# An antibody Fv against the toxin RelE

The binder, an antibody Fv, covers a mostly helical surface and an adjoining N-terminal strand of the addiction module toxin RelE from unclassified Xanthomonadales. All structures and binding changes described here are computed, not measured in the lab.

Target, possibly one domain of the protein: MRRLNLSRSAEKSLRRVPQKPQKQLAEKLLQLSIDPRPADSIKLADSDYFRVRVADYRIVYAFSTTTVEVLLVDHRDQVYRRLPR

Starting design: VH: EVQLQESGPSLVKPSQTLSLTCSVTGDSISSEFWSWIRKFPGNKLEYMGYIFYGDITSYHPSLKSRISITRDTSKNQYYLQLNSVTTEDTATYYCARLPYDYWGQGTSVTVSS VL: DIVLTQSPATLSVTPGDSVSLSCRASQSIGSYLHWYQQKSHESPRLLIKYASTRESGIPSRFSGSGSGTDFTLSINSVETEDFGMYFCQQLYSSLFTFGGGTKLEIK

Co-folded model of the target and the binder:
């Protein structure tokens, strides 16, 4: 199983999430440490990043044989602000 | 390497608060999932809850009104507080890191008048 | 809530027998299931992770299989040190519940 590493941004965002989806996100993060390519994962085009959905939220991450690197945890509406023009 | 050790009272009276400490060496409690689990008489295990990044906690629904899991990262310790105990809370209490095979030795707690 | 039902509750065997322990989930949990052994006066020990992957240092006589709702722990040629409690745990959602356990005892 892989160690979870959350970016400072991901940790701060996760802390601000309302309690119910926050627990769902935390449990999904545990699942990613066990299997980083669940059936609902999507590889992001032209990158080493993957995405999973949890309720109205997205987890963007990469992984190696030993780690899961969590880049972002974000509401789907905020993801639009981070896309290139 | 990673070692967890429970400490606290072995006897608590009904209606009081059970307070336990898990002392951790060999890893930082600021990351990963740090759990409390108990084994009842009759060999049933119950997952009580965890503390995770950013002090995010999750608790068993039957306990959510009575349980608190907190941590002190400077001491590398995390804590269980269980309020308003009854004899049904008599169990062996374990601290553990999910989802790995790192468990404390367990501490036996009896709730009795 | 996800309920894990382990069967049988007790299994009495002679050393050298081969056995299968069942864990059934109330809903599909994929392969997010771990198996633990707990001997008297000891902490649980992880045997099998992710339904079928043996943990490091666990003897090859232990194996896990299944996915979705039906899971099996197999012990080929039970040894005297294998007697004790066996638990499954789901790590899928709704917190991380345990099954009721199976006691493996000497006949």
């Amino acid at each position: 199983m892989r160690r979870l590493n959350l970016s400072r941004s991901a940790e701060k965002s996760l802390r601000r999430v309302p309690q119910k989806p926050q627990k769902q996100l935390a449990e999904k993060l545990l699942q990613l440490s066990i299997d980083p390519r669940p059936a609902d994962s999507i590889k992001l085009a032209d990158s080493d990043y993957f995405r999973v959905r949890v309720a109205d939220y997205r987890i963007v991450y990469a992984f190696s044989t030993t780690t899961v690197e969590v880049l972002l945890v974000d509401h789907r509406d905020q993801v639009y602000r981070r896309l290139p023009r | 390497e990673v070692q967890l050790q429970e400490s606290g009272p072995s006897l608590v009276k009904p209606s009081q608060t059970l307070s336990l400490t898990c002392s951790v060496t060999g890893d930082s409690i600021s990351s990963e999932f740090w759990s409390w689990i108990r084994k009842f008489p009759g060999n049933k295990l119950e997952y009580m809850g965890y503390i995770f990044y950013g002090d995010i906690t999750s608790y068993h629904p039957s306990l959510k009104s009575r349980i608190s899991i907190t941590r002190d990262t400077s001491k590398n310790q995390y804590y269980l507080q269980l309020n308003s105990v009854t004899t049904e809370d008599t169990a062996t209490y374990y601290c553990a890191r999910l989802p790995y095979d790192y468990w404390g030795q367990g501490t036996s707690v009896t709730v009795s008048s | 809530d996800i309920v894990l039902t382990q069967s049988p509750a007790t299994l009495s065997v002679t050393p050298g027998d081969s056995v299968s322990l069942s864990c059934r989930a109330s809903q599909s949990i994929g392969s997010y299931l771990h198996w633990y052994q707990q001997k008297s006066h000891e902490s649980p020990r992880l045997l099998i992770k992710y339904a079928s992957t043996r943990e490091s240092g666990i003897p090859s006589r232990f194996s896990g299989s299944g996915s979705g709702t039906d899971f099996t722990l197999s012990i080929n040629s039970v040894e005297t040190e294998d007697f004790g409690m066996y638990f499954c745990q789901q790590l899928y959602s709704s917190l991380f519940t345990f099954g009721g356990g199976t006691k493996l005892e000497i006949k």

Numbering is sequential along each chain. Binder residues are marked heavy-chain or light-chain, and unmarked residues belong to the target. Each step is compared with the running best, initially the starting design.

## 1. Heavy-chain Y53S and R97E, light-chain S93G

Heavy-chain Tyr53 rests against Glu11, heavy-chain Arg97 sits near the like-charged Arg3, and light-chain Ser93 makes no lasting contact. Predicted affinity decreases sharply, and the substitutions are dropped. Heavy-chain Ser53 hydrogen-bonds to Glu11, but the other new residues do not engage the target. Removing an apparent repulsion creates no salt bridge, and the contacts leave the loss unexplained.

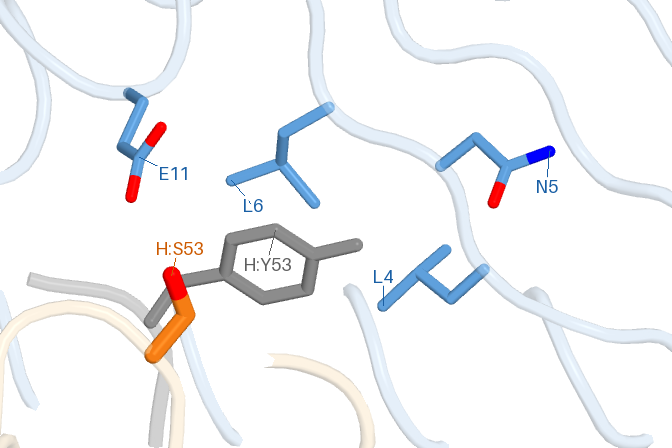
Heavy-chain Y53S near Leu4, Asn5, Leu6 and Glu11, with the old side chain gray, the new one orange and target residues blue. In every panel, a dashed line is a polar contact in that particular model; the text goes by what most predictions agree on, which may be fewer bonds.

## 2. Heavy-chain E32W, light-chain S94K

Heavy-chain Glu32 forms a salt bridge with Arg3 and hydrogen-bonds to the Leu4 backbone, while light-chain Ser94 grazes Glu27. The variant is expected to be a much weaker binder and is set aside. The tryptophan lies along Met1 through Leu4 without those polar bonds. The lysine pairs with Glu27, which apparently cannot compensate.

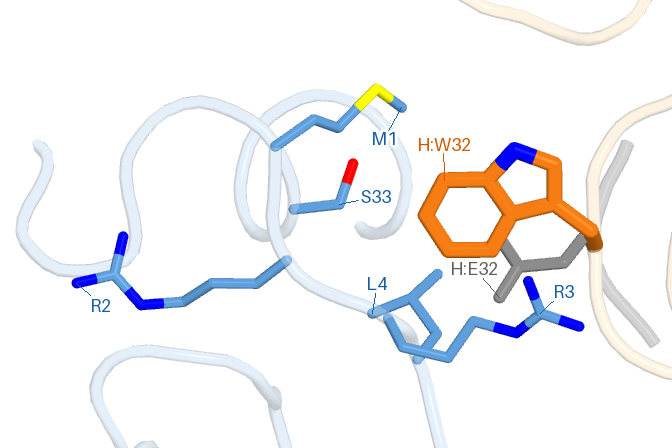
Heavy-chain E32W beside Met1, Arg2, Arg3, Leu4 and Ser33.

## 3. Heavy-chain D27G and I56P

Heavy-chain Asp27 pairs with Arg3, and heavy-chain Ile56 lies against Leu14 and Gln22. The change is computed to be strongly unfavorable and is discarded. The complex cannot be modelled reliably, so new contacts are unknown. Losing the charge or distorting the loop with proline could each be responsible.

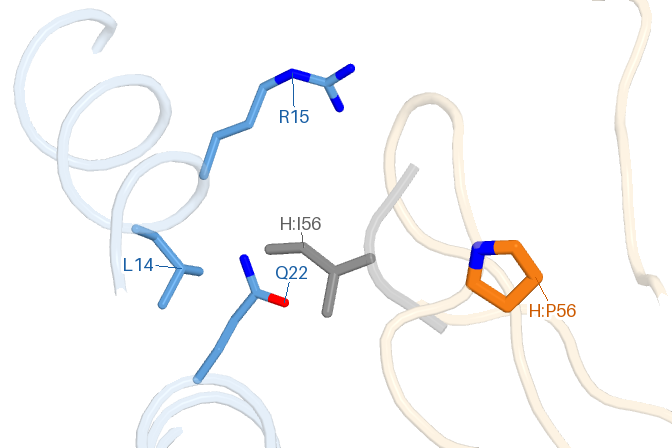
Heavy-chain I56P, laid onto the earlier design's pose, near Leu14, Arg15 and Gln22.

## 4. Heavy-chain F33Y and Y53S, light-chain F96L

Heavy-chain Phe33 touches Leu4, Ala26 and Leu30, heavy-chain Tyr53 meets Glu11, and light-chain Phe96 touches Leu30. Predicted affinity is essentially unchanged, so the starting design stays. The tyrosine keeps ring contact with both leucines and hydrogen-bonds to the Ala26 and Leu30 backbones. The serine again bonds to Glu11, and the new leucine only brushes Leu30. Y53S is tolerated here, hinting that its companions cause the loss in step 1.

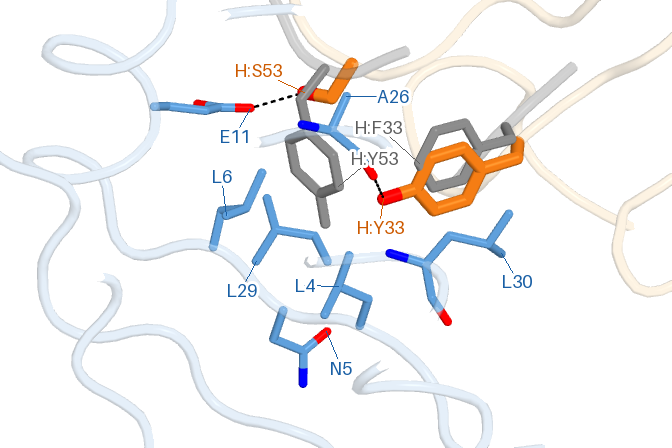
Heavy-chain F33Y and Y53S with Leu4, Asn5, Leu6, Glu11, Ala26, Leu29 and Leu30.

## 5. Heavy-chain E32D, light-chain Y92K and S94T

Heavy-chain Glu32 holds Arg3 and the Leu4 backbone, while light-chain Tyr92 and Ser94 skim Gln31 and Glu27, respectively. Predicted affinity increases, making this the running best. The shorter aspartate keeps the Arg3 salt bridge, and the lysine finds no stable partner. The threonine hydrogen-bonds to Glu27 and touches Leu30 and Gln31. Its hydroxyl and methyl plausibly suit this mixed surface, though its contribution is not isolated.

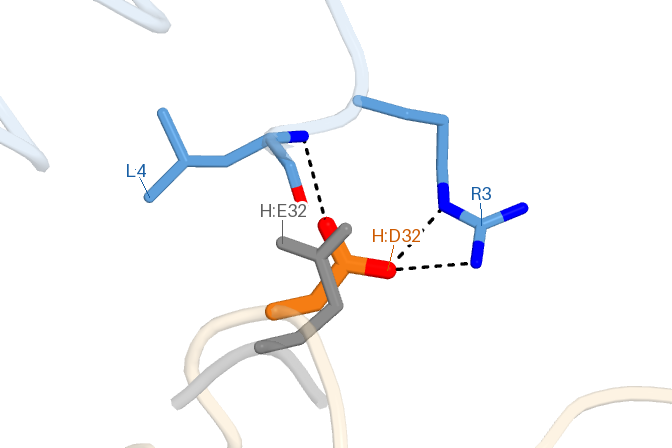
Heavy-chain E32D beside Arg3 and Leu4.

## 6. Heavy-chain D32W and Y50Q

Heavy-chain Asp32 pairs with Arg3, and heavy-chain Tyr50 hydrogen-bonds to Glu27 while covering Leu30. The variant is expected to bind far more weakly and is not kept. The tryptophan spreads over Met1, Arg2 and Arg3, the glutamine hardly reaches Leu30, and light-chain Thr94 loses its Glu27 bond. Weakening the polar anchors at both Arg3 and Glu27 probably explains the drop.

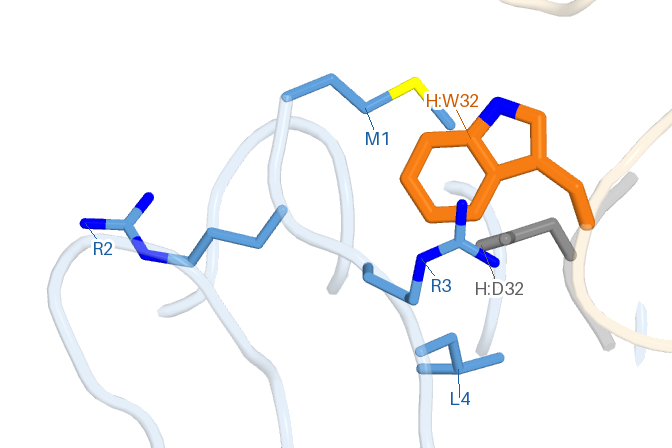
Heavy-chain D32W against Met1, Arg2, Arg3 and Leu4.

## 7. Heavy-chain F33Q and I56T

In the running best, heavy-chain Phe33 contacts Leu4, Ala26, Leu29 and Leu30, and heavy-chain Ile56 contacts Leu14, Gln22 and Lys23. A large decrease in predicted affinity rules the pair out. The glutamine retains only Leu30, the threonine shifts to Lys23 and Ala26, and heavy-chain Tyr50 releases Glu27. Polar side chains seem to cover these leucines poorly.

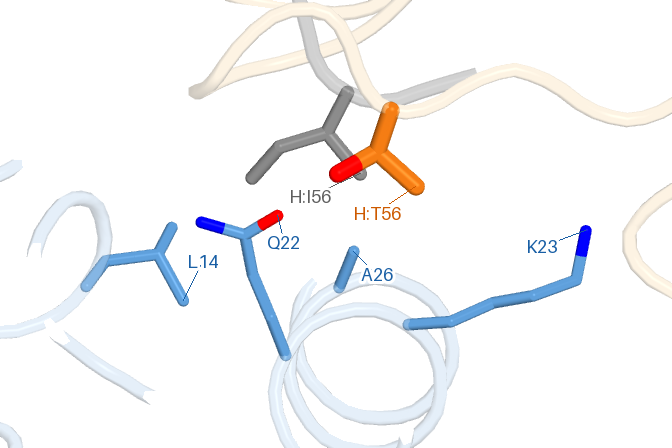
Heavy-chain I56T near Leu14, Gln22, Lys23 and Ala26.

## 8. Heavy-chain P99L, light-chain T94R

Heavy-chain Pro99 touches Met1, and light-chain Thr94 bonds to Glu27 while touching Leu30 and Gln31. This combination is computed to be unfavorable and is left behind. The leucine still meets Met1. The arginine forms a salt bridge with Glu27, but heavy-chain Tyr50 and Ser58 lose their hydrogen bonds to it. The long side chain may displace a better network.

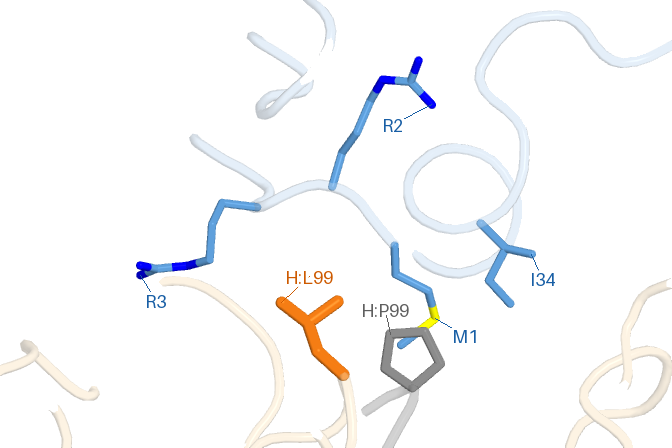
Heavy-chain P99L near Met1, Arg2, Arg3 and Ile34.

## 9. Heavy-chain I29V and G54N

Neither heavy-chain Ile29 nor heavy-chain Gly54 contacts the target consistently. The variant is expected to be a stronger binder and becomes the running best. The valine stays off the interface, whereas the asparagine hydrogen-bonds to Arg15 and the Glu11 backbone. Heavy-chain Tyr53 trades its Arg15 bond for the Leu6 backbone, and heavy-chain Phe52 gains Leu6. The amide, able to donate and accept hydrogen bonds, is the likelier contributor, although it is not tested alone.

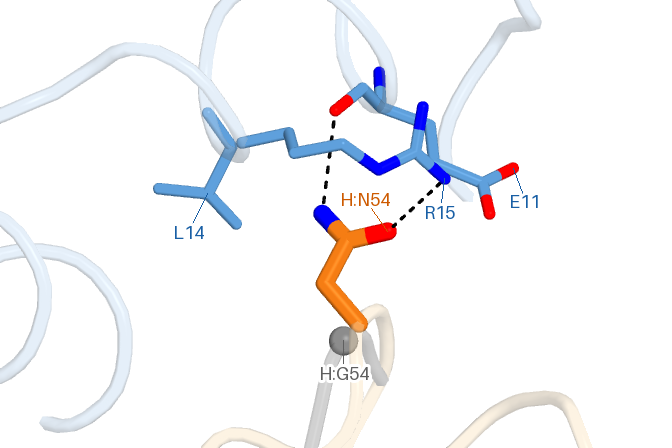
Heavy-chain G54N beside Glu11, Leu14 and Arg15.

## 10. Heavy-chain N54G and D101E, light-chain T94S

Heavy-chain Asn54 bonds to Glu11 and Arg15, heavy-chain Asp101 touches Met1, and light-chain Thr94 engages Glu27, Leu30 and Gln31. Predicted affinity decreases steeply, so the step 9 design stands. The glycine only grazes Arg15, the glutamate leaves Met1, and the serine touches Glu27 without bonding. Heavy-chain Tyr50 also loses Glu27 and Leu30. The two reversions may undo earlier gains, but D101E could share the blame.

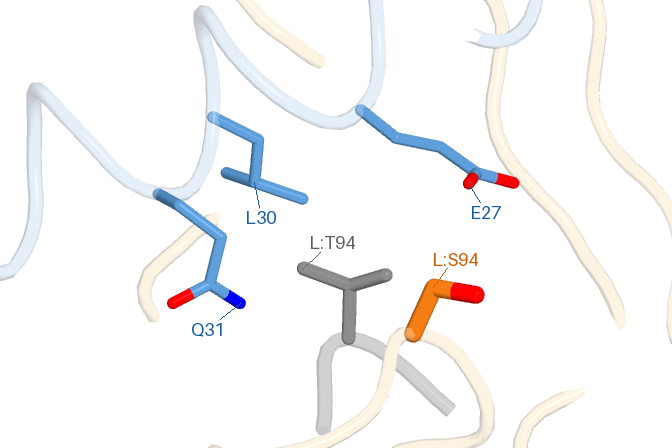
Light-chain T94S near Glu27, Leu30 and Gln31.

## 11. Heavy-chain P99G and Y100F

Heavy-chain Pro99 now lies against Met1 and Ile34, and heavy-chain Tyr100 brushes Met1. The pair is computed to be favorable and is carried forward as the running best. Neither new residue makes substantial contact, but light-chain Tyr50 gains a hydrogen bond to the Met1 backbone and heavy-chain Asp32 reaches Leu4. A more flexible loop may let its neighbors settle, though the contacts offer no clear explanation.

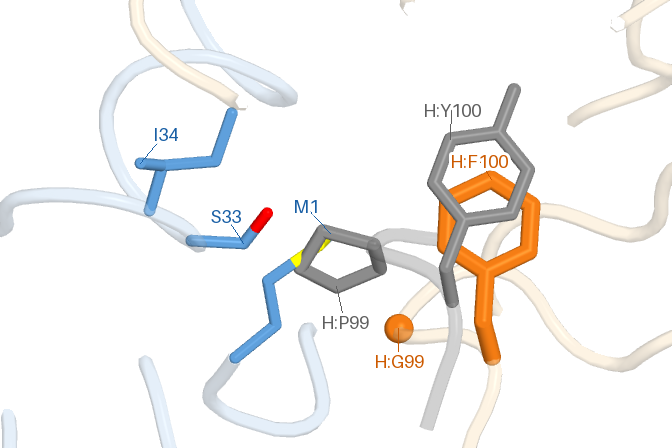
Heavy-chain P99G and Y100F near Met1, Ser33 and Ile34.

## 12. Heavy-chain F33A and Y50T

Heavy-chain Phe33 covers Leu29 and Leu30, while heavy-chain Tyr50 bonds to Glu27 and touches Leu30. The result is expected to be a far weaker binder and is dropped. Both smaller side chains lose touch with the target, and heavy-chain Phe52 slips off Leu6 and Leu29. Removing both rings probably leaves the hydrophobic center poorly filled.

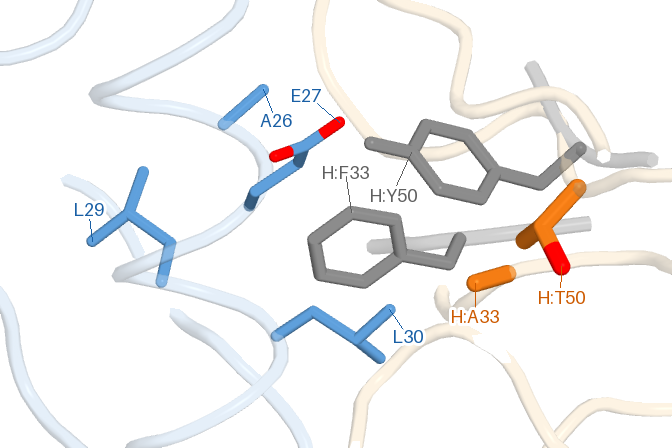
Heavy-chain F33A and Y50T with Ala26, Glu27, Leu29 and Leu30.

## 13. Heavy-chain F33R and R97G

Heavy-chain Phe33 sits on Leu29 and Leu30, and heavy-chain Arg97 lies against Arg3 despite their shared charge. These substitutions are computed to be highly unfavorable, and neither is retained. The new arginine touches Leu4 and Leu30 and hydrogen-bonds to Ser33 and the Arg2 backbone, while the glycine contacts nothing. Heavy-chain Asp32 loses its Arg3 salt bridge. Placing a charge among leucines may be costly, and heavy-chain Arg97 may help position its neighbors.

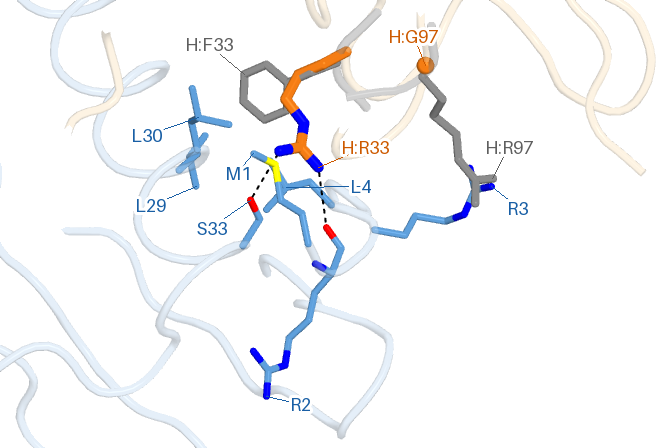
Heavy-chain F33R and R97G with Met1, Arg2, Arg3, Leu4, Leu29, Leu30 and Ser33.

## 14. Heavy-chain Y50V and T57W, light-chain F96H

Heavy-chain Tyr50 engages Glu27 and Leu30, the backbone of heavy-chain Thr57 bonds to Lys23, and light-chain Phe96 touches Leu30 and Ile34. Predicted affinity decreases greatly, and the running best is unchanged. No dependable binding geometry emerges. Disrupted aromatic cover over Leu30 is one possible cause, and the bulky tryptophan is another.

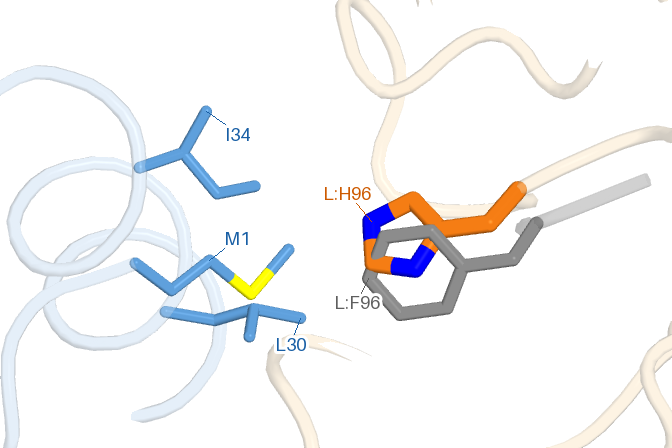
Light-chain F96H near Met1, Leu30 and Ile34.

## 15. Heavy-chain L98H, light-chain S31T and L95N

Heavy-chain Leu98 touches Met1 and Leu30, while light-chain Ser31 and Leu95 have no regular target partners. The change is computed to be neutral and is not adopted. The histidine keeps Met1 and hydrogen-bonds to Ser33 and the Arg2 backbone, and both light-chain positions remain unengaged. The new polar bonds may simply offset the lost Leu30 contact.

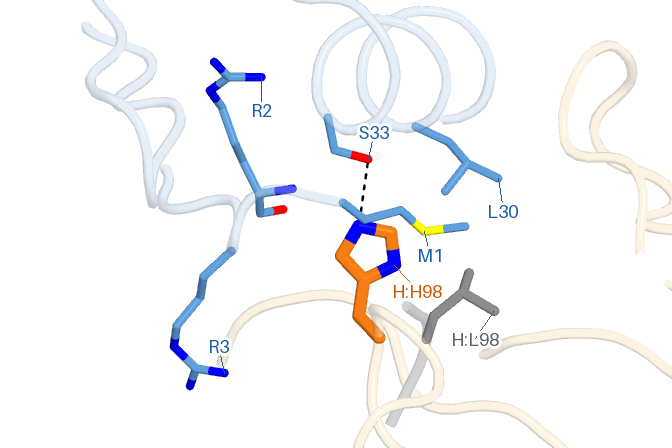
Heavy-chain L98H among Met1, Arg2, Arg3, Leu30 and Ser33.

## 16. Heavy-chain D27Y and Y53M

Heavy-chain Asp27 pairs with Arg3, and heavy-chain Tyr53 touches Leu6 and Glu11 while bonding to the Leu6 backbone. The variant is expected to be a weaker binder and is passed over. The tyrosine leans on Arg3, and the methionine adds Leu14 but lacks the backbone bond. Heavy-chain Asp32 also loses its salt bridge, so added nonpolar contact apparently fails to replace the charge pairing.

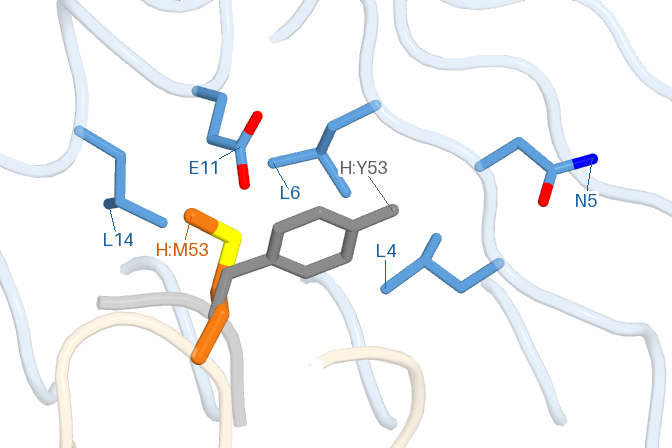
Heavy-chain Y53M near Leu4, Asn5, Leu6, Glu11 and Leu14.

## 17. Heavy-chain L98H, light-chain G30S

Heavy-chain Leu98 contacts Met1 and Leu30, and light-chain Gly30 has no lasting contact. Predicted affinity holds about level, leaving the running best in place. The serine stays unengaged and the histidine repeats its bonds from step 15, supporting the idea of an even trade.

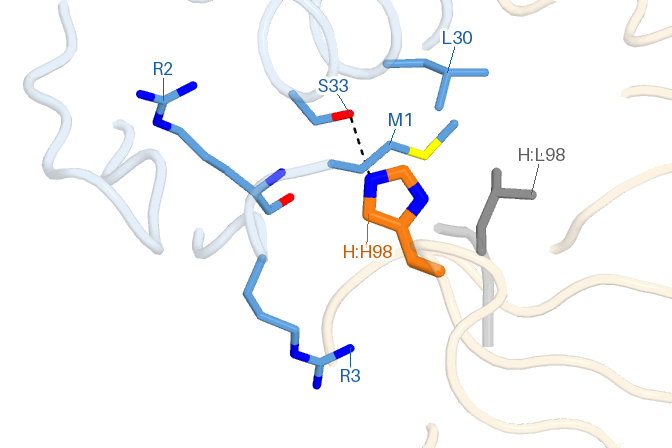
Heavy-chain L98H with Met1, Arg2, Arg3, Leu30 and Ser33.

## The final design

The best design overall comes from step 11. It carries heavy-chain I29V, E32D, G54N, P99G and Y100F with light-chain Y92K and S94T. Its interface is modelled with confidence, and it is expected to be a much stronger binder than the starting design.

Final design: VH: EVQLQESGPSLVKPSQTLSLTCSVTGDSVSSDFWSWIRKFPGNKLEYMGYIFYNDITSYHPSLKSRISITRDTSKNQYYLQLNSVTTEDTATYYCARLGFDYWGQGTSVTVSS VL: DIVLTQSPATLSVTPGDSVSLSCRASQSIGSYLHWYQQKSHESPRLLIKYASTRESGIPSRFSGSGSGTDFTLSINSVETEDFGMYFCQQLKSTLFTFGGGTKLEIK

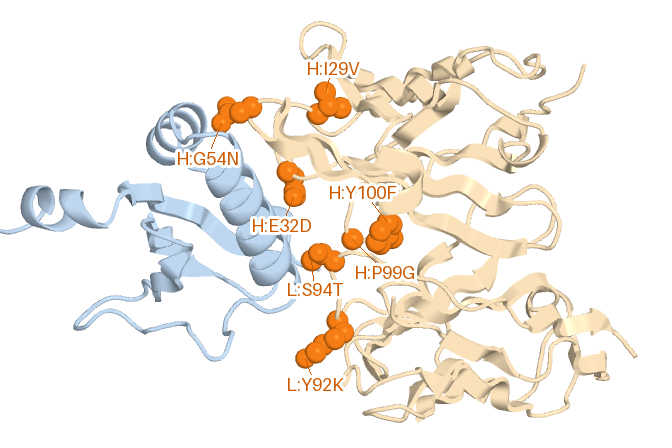
The whole final complex, with the target pale blue, the binder pale orange and side chains that differ from the start as orange spheres.

## What this target wants

Because substitutions come in groups, these preferences are inferences. The predictions favor aromatic cover over the patch formed by Leu4, Leu6, Ala26, Leu29 and Leu30, supplied by heavy-chain Phe33, Tyr50 and Phe52. Tyrosine appears acceptable at heavy-chain 33, as does histidine at heavy-chain 98. Heavy-chain Ile56 provides nonpolar contact with Leu14, and light-chain Tyr32, Leu91 and Phe96 surround Ile34.

Around this center, the predictions favor well-placed polar groups: acids at heavy-chain 27 and 32 for Arg3, hydroxyls from heavy-chain Tyr50 and light-chain Thr94 for Glu27, and heavy-chain Asn54 for Arg15 and the Glu11 backbone. Heavy-chain Gly99 with Phe100 is also favored.

The predictions argue against removing either acid, losing the rings at heavy-chain 33 or 50, putting proline or threonine at heavy-chain 56, or placing a long basic side chain at light-chain 94. They also suggest keeping heavy-chain Arg97 despite its nearness to Arg3, since both variants that replace it are expected to bind much more weakly.